The starting design is a nanobody that lies side-on against its target, a protein tyrosine/serine phosphatase from Alphaproteobacteria.

Target: MQKTSPTFTGYLRRAARVAAVLVGGFAATAGGFYAHMVWTTNLHPVIEGQVYRSSQPSAATIAQFQKQYGIKTIINLRGDNSGHHWYDNEVAEAKQLDINHIDFRMSSARELTQEQAEQLVAIMRDAPKPILIHCQAGSDRTGLASALYLAAIAKVDEATAEHQMSIVYGHISLSFLRAYAMDRTFEKLEPWLRLSAS

Starting nanobody: QVQLQESGGGLVQAGGSLRLSCAASGTTYPIYAMGWYRQAPGKERELVAGINDDGRTYYADSVKGRFTISRDNAKNTVYLQMNSLKPEDTAVYYCAVKIALSKTFEIYLDYWGQGTQVTVSS

Residues are numbered sequentially along each chain, not by an antibody scheme. The nanobody's CDR3 runs along the target's H101–F104 strand and the following R105, pairing backbone to backbone, and reaches the helix carrying E115, Q116, Q119 and I123. Framework residues Y37, R45, L47 and W112 cover the target's D88–K95 helix, while Y58 in CDR2 rests on the target's S82 loop. All structures and binding changes here are computed predictions, not observations.

Trial 1 combines Y32Q in CDR1 with F105M in CDR3. The nanobody's Y32 grazes the target's D80, and F105 lies against E115, Q116 and Q119. Predicted affinity falls sharply, and no reliable pose emerges. Both mutations trade a ring for a flexible chain, and either could be responsible.

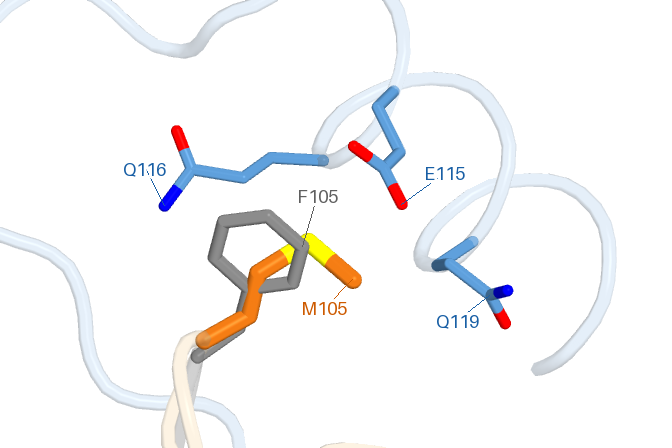
F105M beside target E115, Q116 and Q119, with the old side chain gray, the new one orange and target residues blue. Throughout, dashed lines are the polar contacts of just the one model drawn; the text follows the consensus of the predictions, so the two can differ.

Trial 2 makes Y108K, changing a CDR3 tyrosine that leans on the target's D80 and D103 and shares a backbone hydrogen bond with D103. Computed binding goes far down, with no dependable placement. Lysine might seem a natural partner for aspartates, but the ring's broad surface probably matters more here.

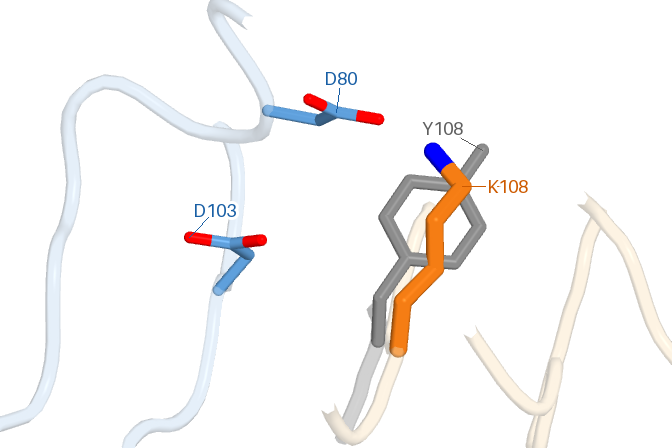
Y108K with target D80 and D103.

Trial 3 tries L109E, at a CDR3 leucine resting on the target's I102. It outperforms the start in silico and becomes the best design so far. The glutamate keeps that contact, while the nanobody's Y37 gains the target's V91 and Q39 hydrogen-bonds to Q96. Its K98 loses a salt bridge to D80, and W112 leaves A92. The framework seems to resettle along the helix, though why is unclear.

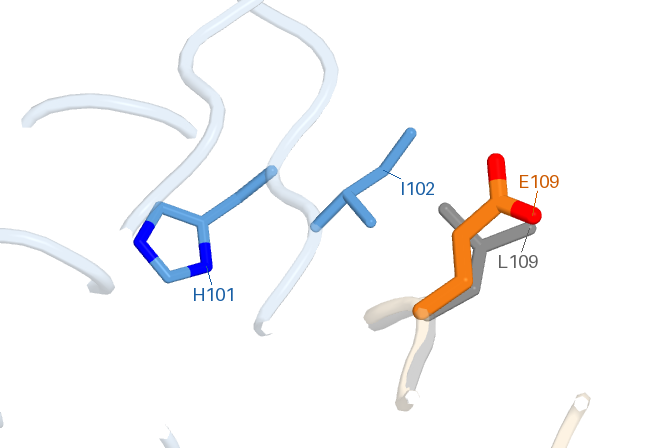
L109E with target H101 and I102.

Trial 4 adds N52F in CDR2, where the asparagine has no lasting contact with the target. Predicted affinity falls. The ring only brushes the target's D80 and S82, and although the nanobody's K98 regains its bridge to D80, Y58 comes off S82. A glancing contact may be poor payment for an established one.

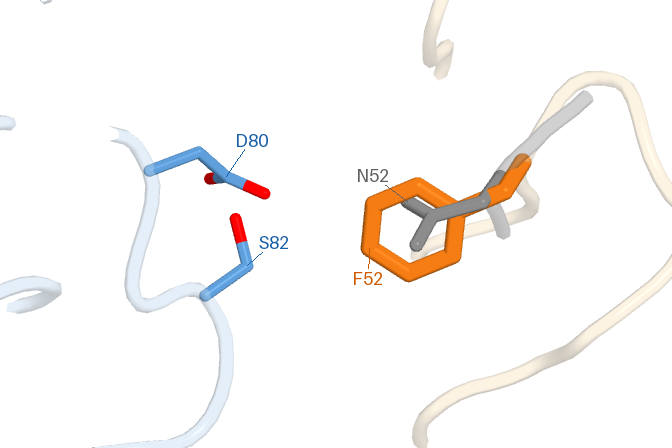
N52F with target D80 and S82.

Trial 5 pairs T104N and F105Y in CDR3. The threonine makes no regular contact, and the phenylalanine lies on the target's E115 and Q116. The variant underperforms badly in silico and has no trustworthy pose. The added hydroxyl may fit poorly, or the asparagine may alter the loop; the trial cannot separate them.

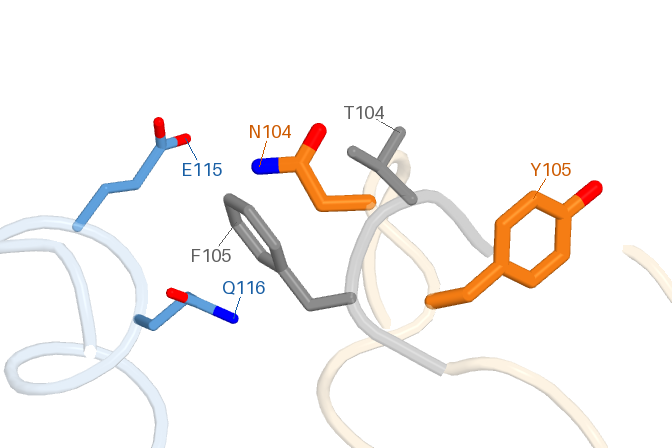
F105Y and T104N laid onto the earlier pose, near target E115 and Q116.

Trial 6 is D53N, at a CDR2 aspartate that stays clear of the target. Computed binding goes down. The asparagine stays clear too, but the nanobody's Y37 loses the target's V91 and Y58 loses S82, while W112 recovers A92. Any effect is presumably indirect.

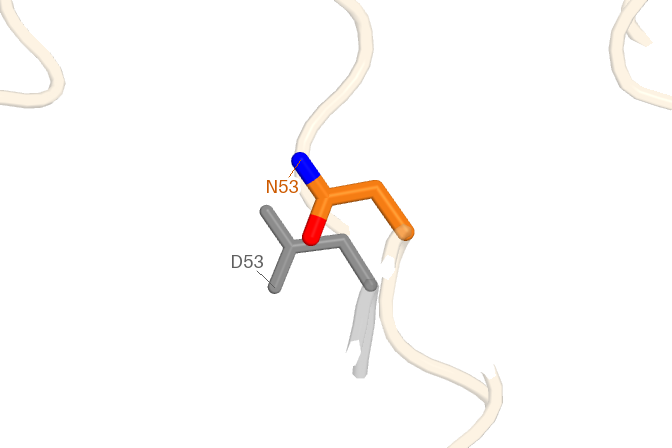
D53N, with no target residue close enough to draw.

Trial 7 brings S102N and F105L into CDR3, where the serine skims the target's Q119 and the phenylalanine covers E115 and Q116. Predicted affinity drops. Leucine keeps both partners and asparagine lightly touches E115 and Q119, but the nanobody's K98 no longer rests on the target's Y87. These modest shifts do not single out either mutation.

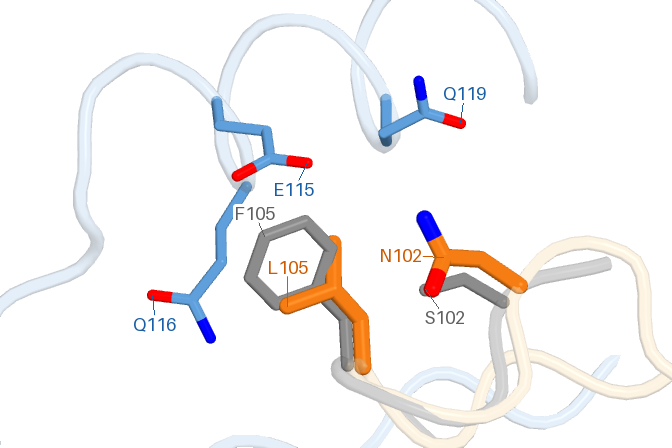
F105L and S102N with target E115, Q116 and Q119.

Trial 8 combines A33T in CDR1 with N52F; neither original residue holds a contact with the target. Computed binding goes up, and both mutations join L109E in the best design so far. F52 now sits against the target's S82, T33 brushes it, and Y58 keeps its hold. Since N52F alone underperformed, the threonine makes the difference, perhaps by seating the ring. A33T is never tested by itself.

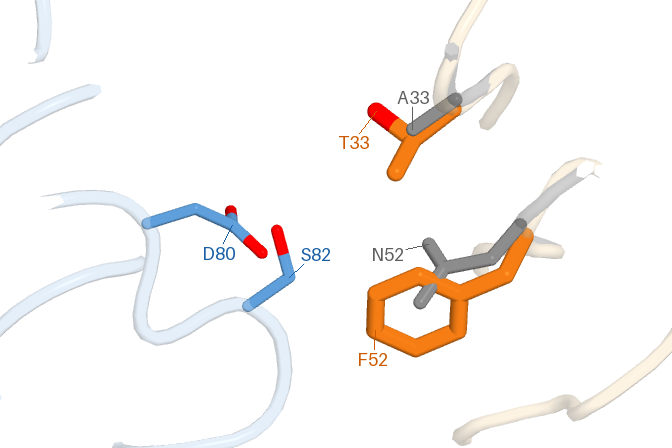
N52F and A33T with target D80 and S82.

Trial 9 makes Y58K and E106R. The nanobody's Y58 covers the target's S82 and G83 and hydrogen-bonds to S82, while E106 in CDR3 meets R105 through both backbone pairing and a salt bridge. Predicted affinity falls steeply, leaving no convincing pose. Arginine facing arginine is likely repulsive, but the lost tyrosine may contribute too.

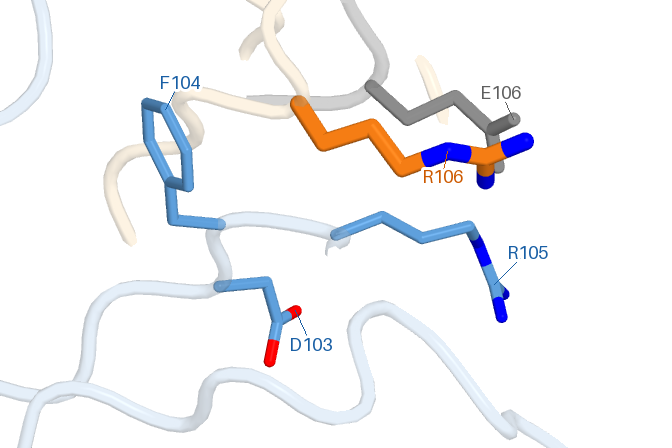
E106R laid onto the earlier pose, near target D103, F104 and R105.

Trial 10 tests K98Y. This CDR3 lysine lies against the target's D80 and Y87, hydrogen-bonds to Y87 and forms a salt bridge with D103. The variant underperforms by a wide margin in silico. The nanobody adopts a different pose, with the tyrosine on the target's H85 and W86. A bulky neutral ring apparently cannot replace a positive charge between the aspartates.

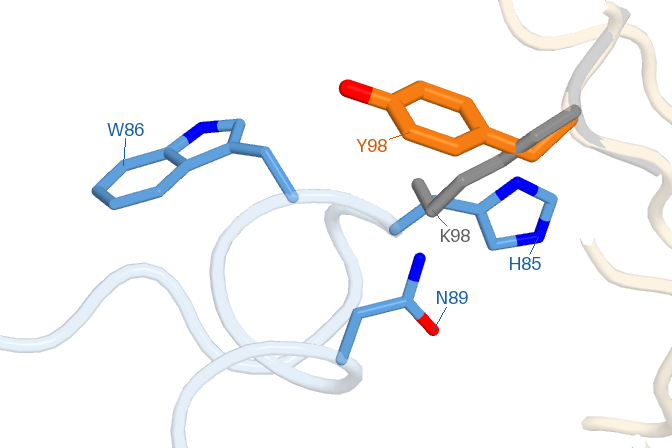
K98Y with target H85, W86 and N89, the old binder laid onto the new pose.

Trial 11 introduces I107K, where the CDR3 isoleucine nestles against the target's F104, Q119 and I123. Computed binding goes down sharply, and the model cannot place the nanobody with confidence. Burying a charge in this largely nonpolar patch is the likely cost.

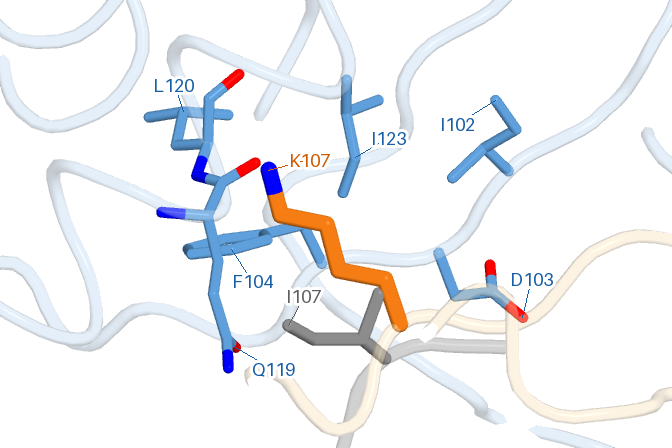
I107K laid onto the earlier pose, near target I102, D103, F104, Q119, L120 and I123.

Trial 12 makes D110T. This CDR3 aspartate contacts and hydrogen-bonds to the target's H101, including through the backbone, and sits near the like-charged D103. Predicted affinity rises, and the mutation is kept in the best design so far. Threonine retains only the backbone bond; elsewhere the nanobody's S102 gains a hydrogen bond to Q119 and K98 loses its bridge to D103. Relief of charge repulsion plausibly outweighs the losses.

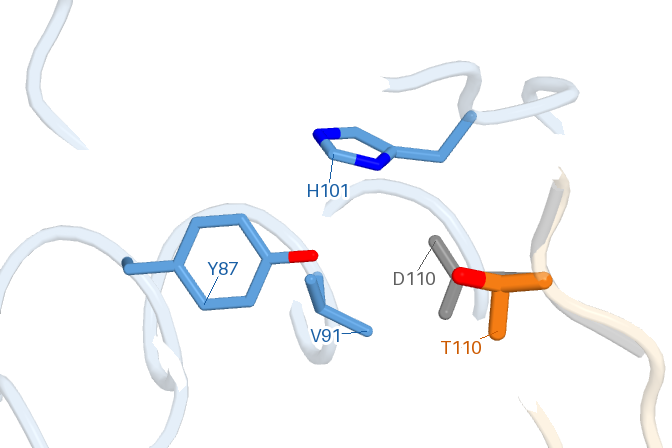
D110T with target Y87, V91 and H101.

Trial 13 couples S102F with Y108K. The nanobody's serine hydrogen-bonds to the target's Q119, and its tyrosine lies over D80 and D103. Computed binding goes down a long way. The phenylalanine reaches Q119 and I123 but gives up the hydrogen bond. The lysine keeps D80 and the backbone pairing without packing against D103, and the nanobody's Y32 leaves D80. Trial 2 makes Y108K the likelier culprit, without clearing S102F.

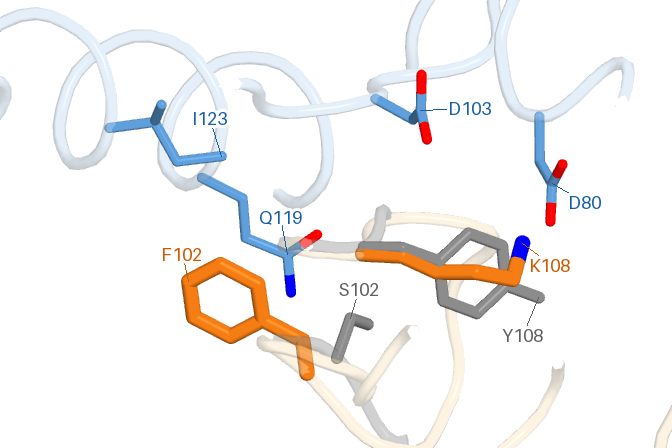
Y108K and S102F with target D80, D103, Q119 and I123.

Trial 14 tries F52E, replacing the CDR2 ring that rests on the target's S82. It underperforms heavily in silico. Glutamate finds no stable partner, and the nanobody's Y32 and S102 lose D80 and Q119 respectively. The mutation removes a packing surface and probably adds an unwelcome negative charge near D80.

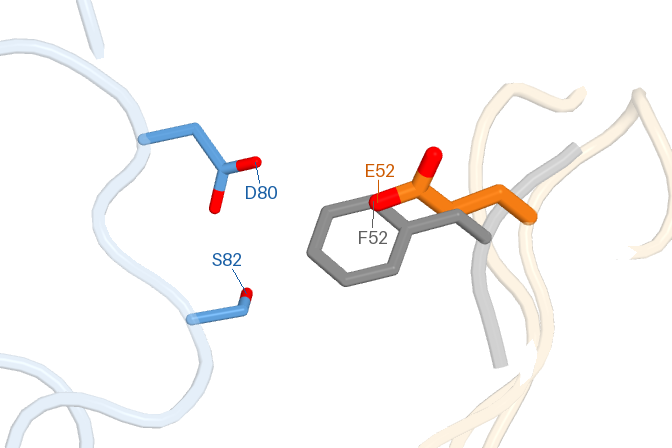
F52E with target D80 and S82.

Trial 15 is Y32H, at the CDR1 tyrosine now leaning on the target's D80. Predicted affinity is essentially unchanged, and the tyrosine stays. Histidine preserves the contact and hydrogen-bonds to D80, as does the neighboring T33. The new bonds may merely replace ones to water.

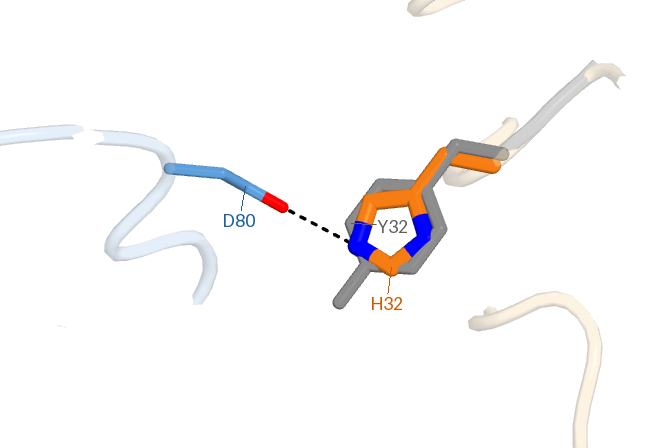
Y32H with target D80.

Trial 16 makes I107E, with the nanobody's isoleucine seated on the target's F104 and Q119. Computed binding goes far down, and no credible pose remains. With lysine and glutamate faring alike, the trouble seems to be charge of either sign in a nonpolar site.

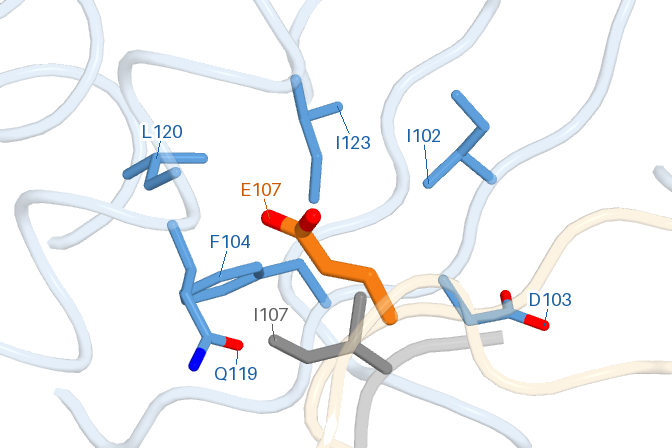
I107E laid onto the earlier pose, near target I102, D103, F104, Q119, L120 and I123.

Trial 17 joins L101R and I107A in CDR3. The leucine just reaches the target's I102 and I123, and the isoleucine contacts F104 and Q119. Predicted affinity falls substantially. Arginine settles against I102 and I123, alanine keeps only F104, and the nanobody's Y108 loses its packing against D80 and D103. An underfilled site, a charge on a greasy surface, or both could explain it.

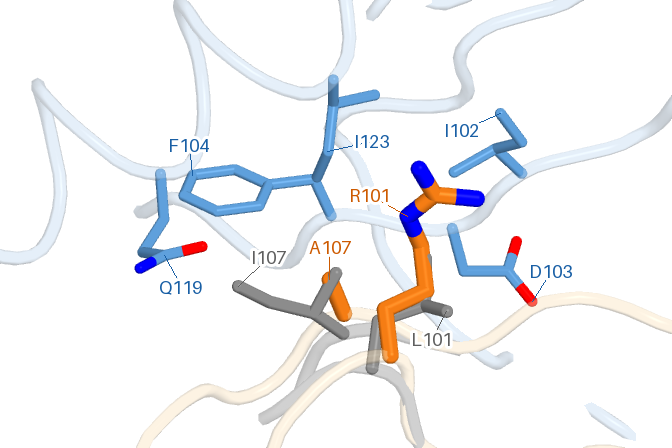
I107A and L101R with target I102, D103, F104, Q119 and I123.

Trial 18 combines the reversion T33A with T110H. The nanobody's T33 grazes the target's S82, and T110 pairs with the backbone of H101. The variant underperforms greatly in silico. Histidine keeps the pairing and adds the target's V91, and the nanobody's R45 hydrogen-bonds to Q96. However, A33 touches nothing consistently, Y32 leaves D80, and both F52 and Y58 leave S82. This echoes trial 4 and suggests that T33 supports the ring, though T110H may share the blame.

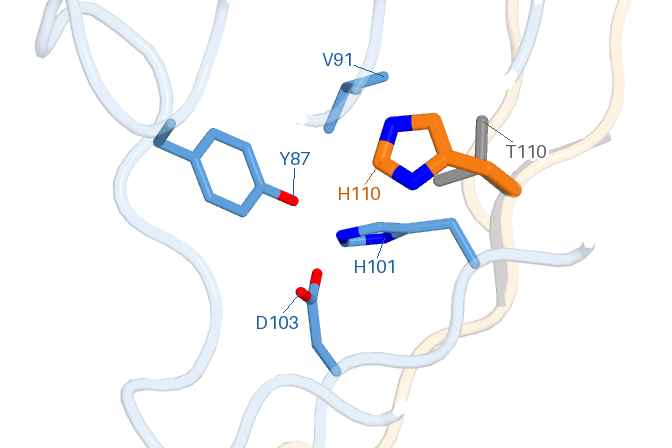
T110H with target Y87, V91, H101 and D103.

The best design overall comes from trial 12 and carries A33T, N52F, L109E and D110T. Its predicted affinity is far above the start's, and its interface is modelled with confidence.

Final nanobody: QVQLQESGGGLVQAGGSLRLSCAASGTTYPIYTMGWYRQAPGKERELVAGIFDDGRTYYADSVKGRFTISRDNAKNTVYLQMNSLKPEDTAVYYCAVKIALSKTFEIYETYWGQGTQVTVSS

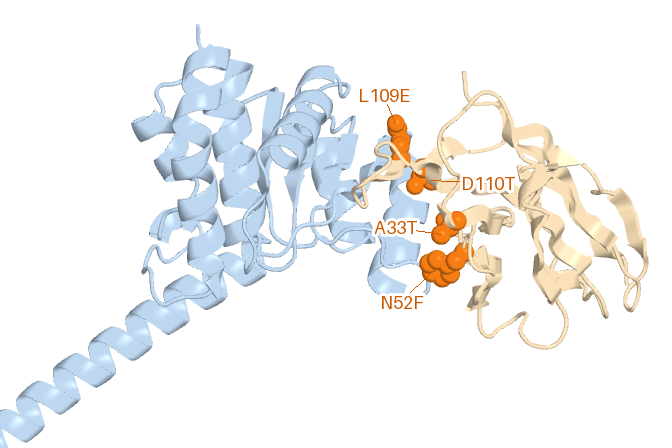
The whole final complex, with the target pale blue, the nanobody pale orange and side chains that differ from the start as orange spheres.

For this target, the predictions favor a CDR3 that pairs with the backbone of H101, D103 and R105. Along it, they favor a substantial hydrophobic side chain at nanobody position 107 against the target's F104, an aromatic at 108 over D80 and D103, and lysine at 98 by D80 and Y87. Glutamate is preferred to leucine at 109, and neutral threonine to aspartate at 110. The nanobody's F105 on the E115–Q119 helix and E106 opposite R105 look worth keeping, though neither is changed alone.

Around the target's S82, the predictions favor the nanobody's rings at 52 and 58, with F52 accompanied by T33, while position 32 accepts tyrosine or histidine against D80. Framework Y37, Q39, R45, L47 and W112 cover the target's D88–Q96 helix, but are never varied. The changes to avoid are a charge at nanobody position 107, lysine at 108, tyrosine at 98, glutamate at 52, asparagine at 53 and probably a positive charge facing the target's R105.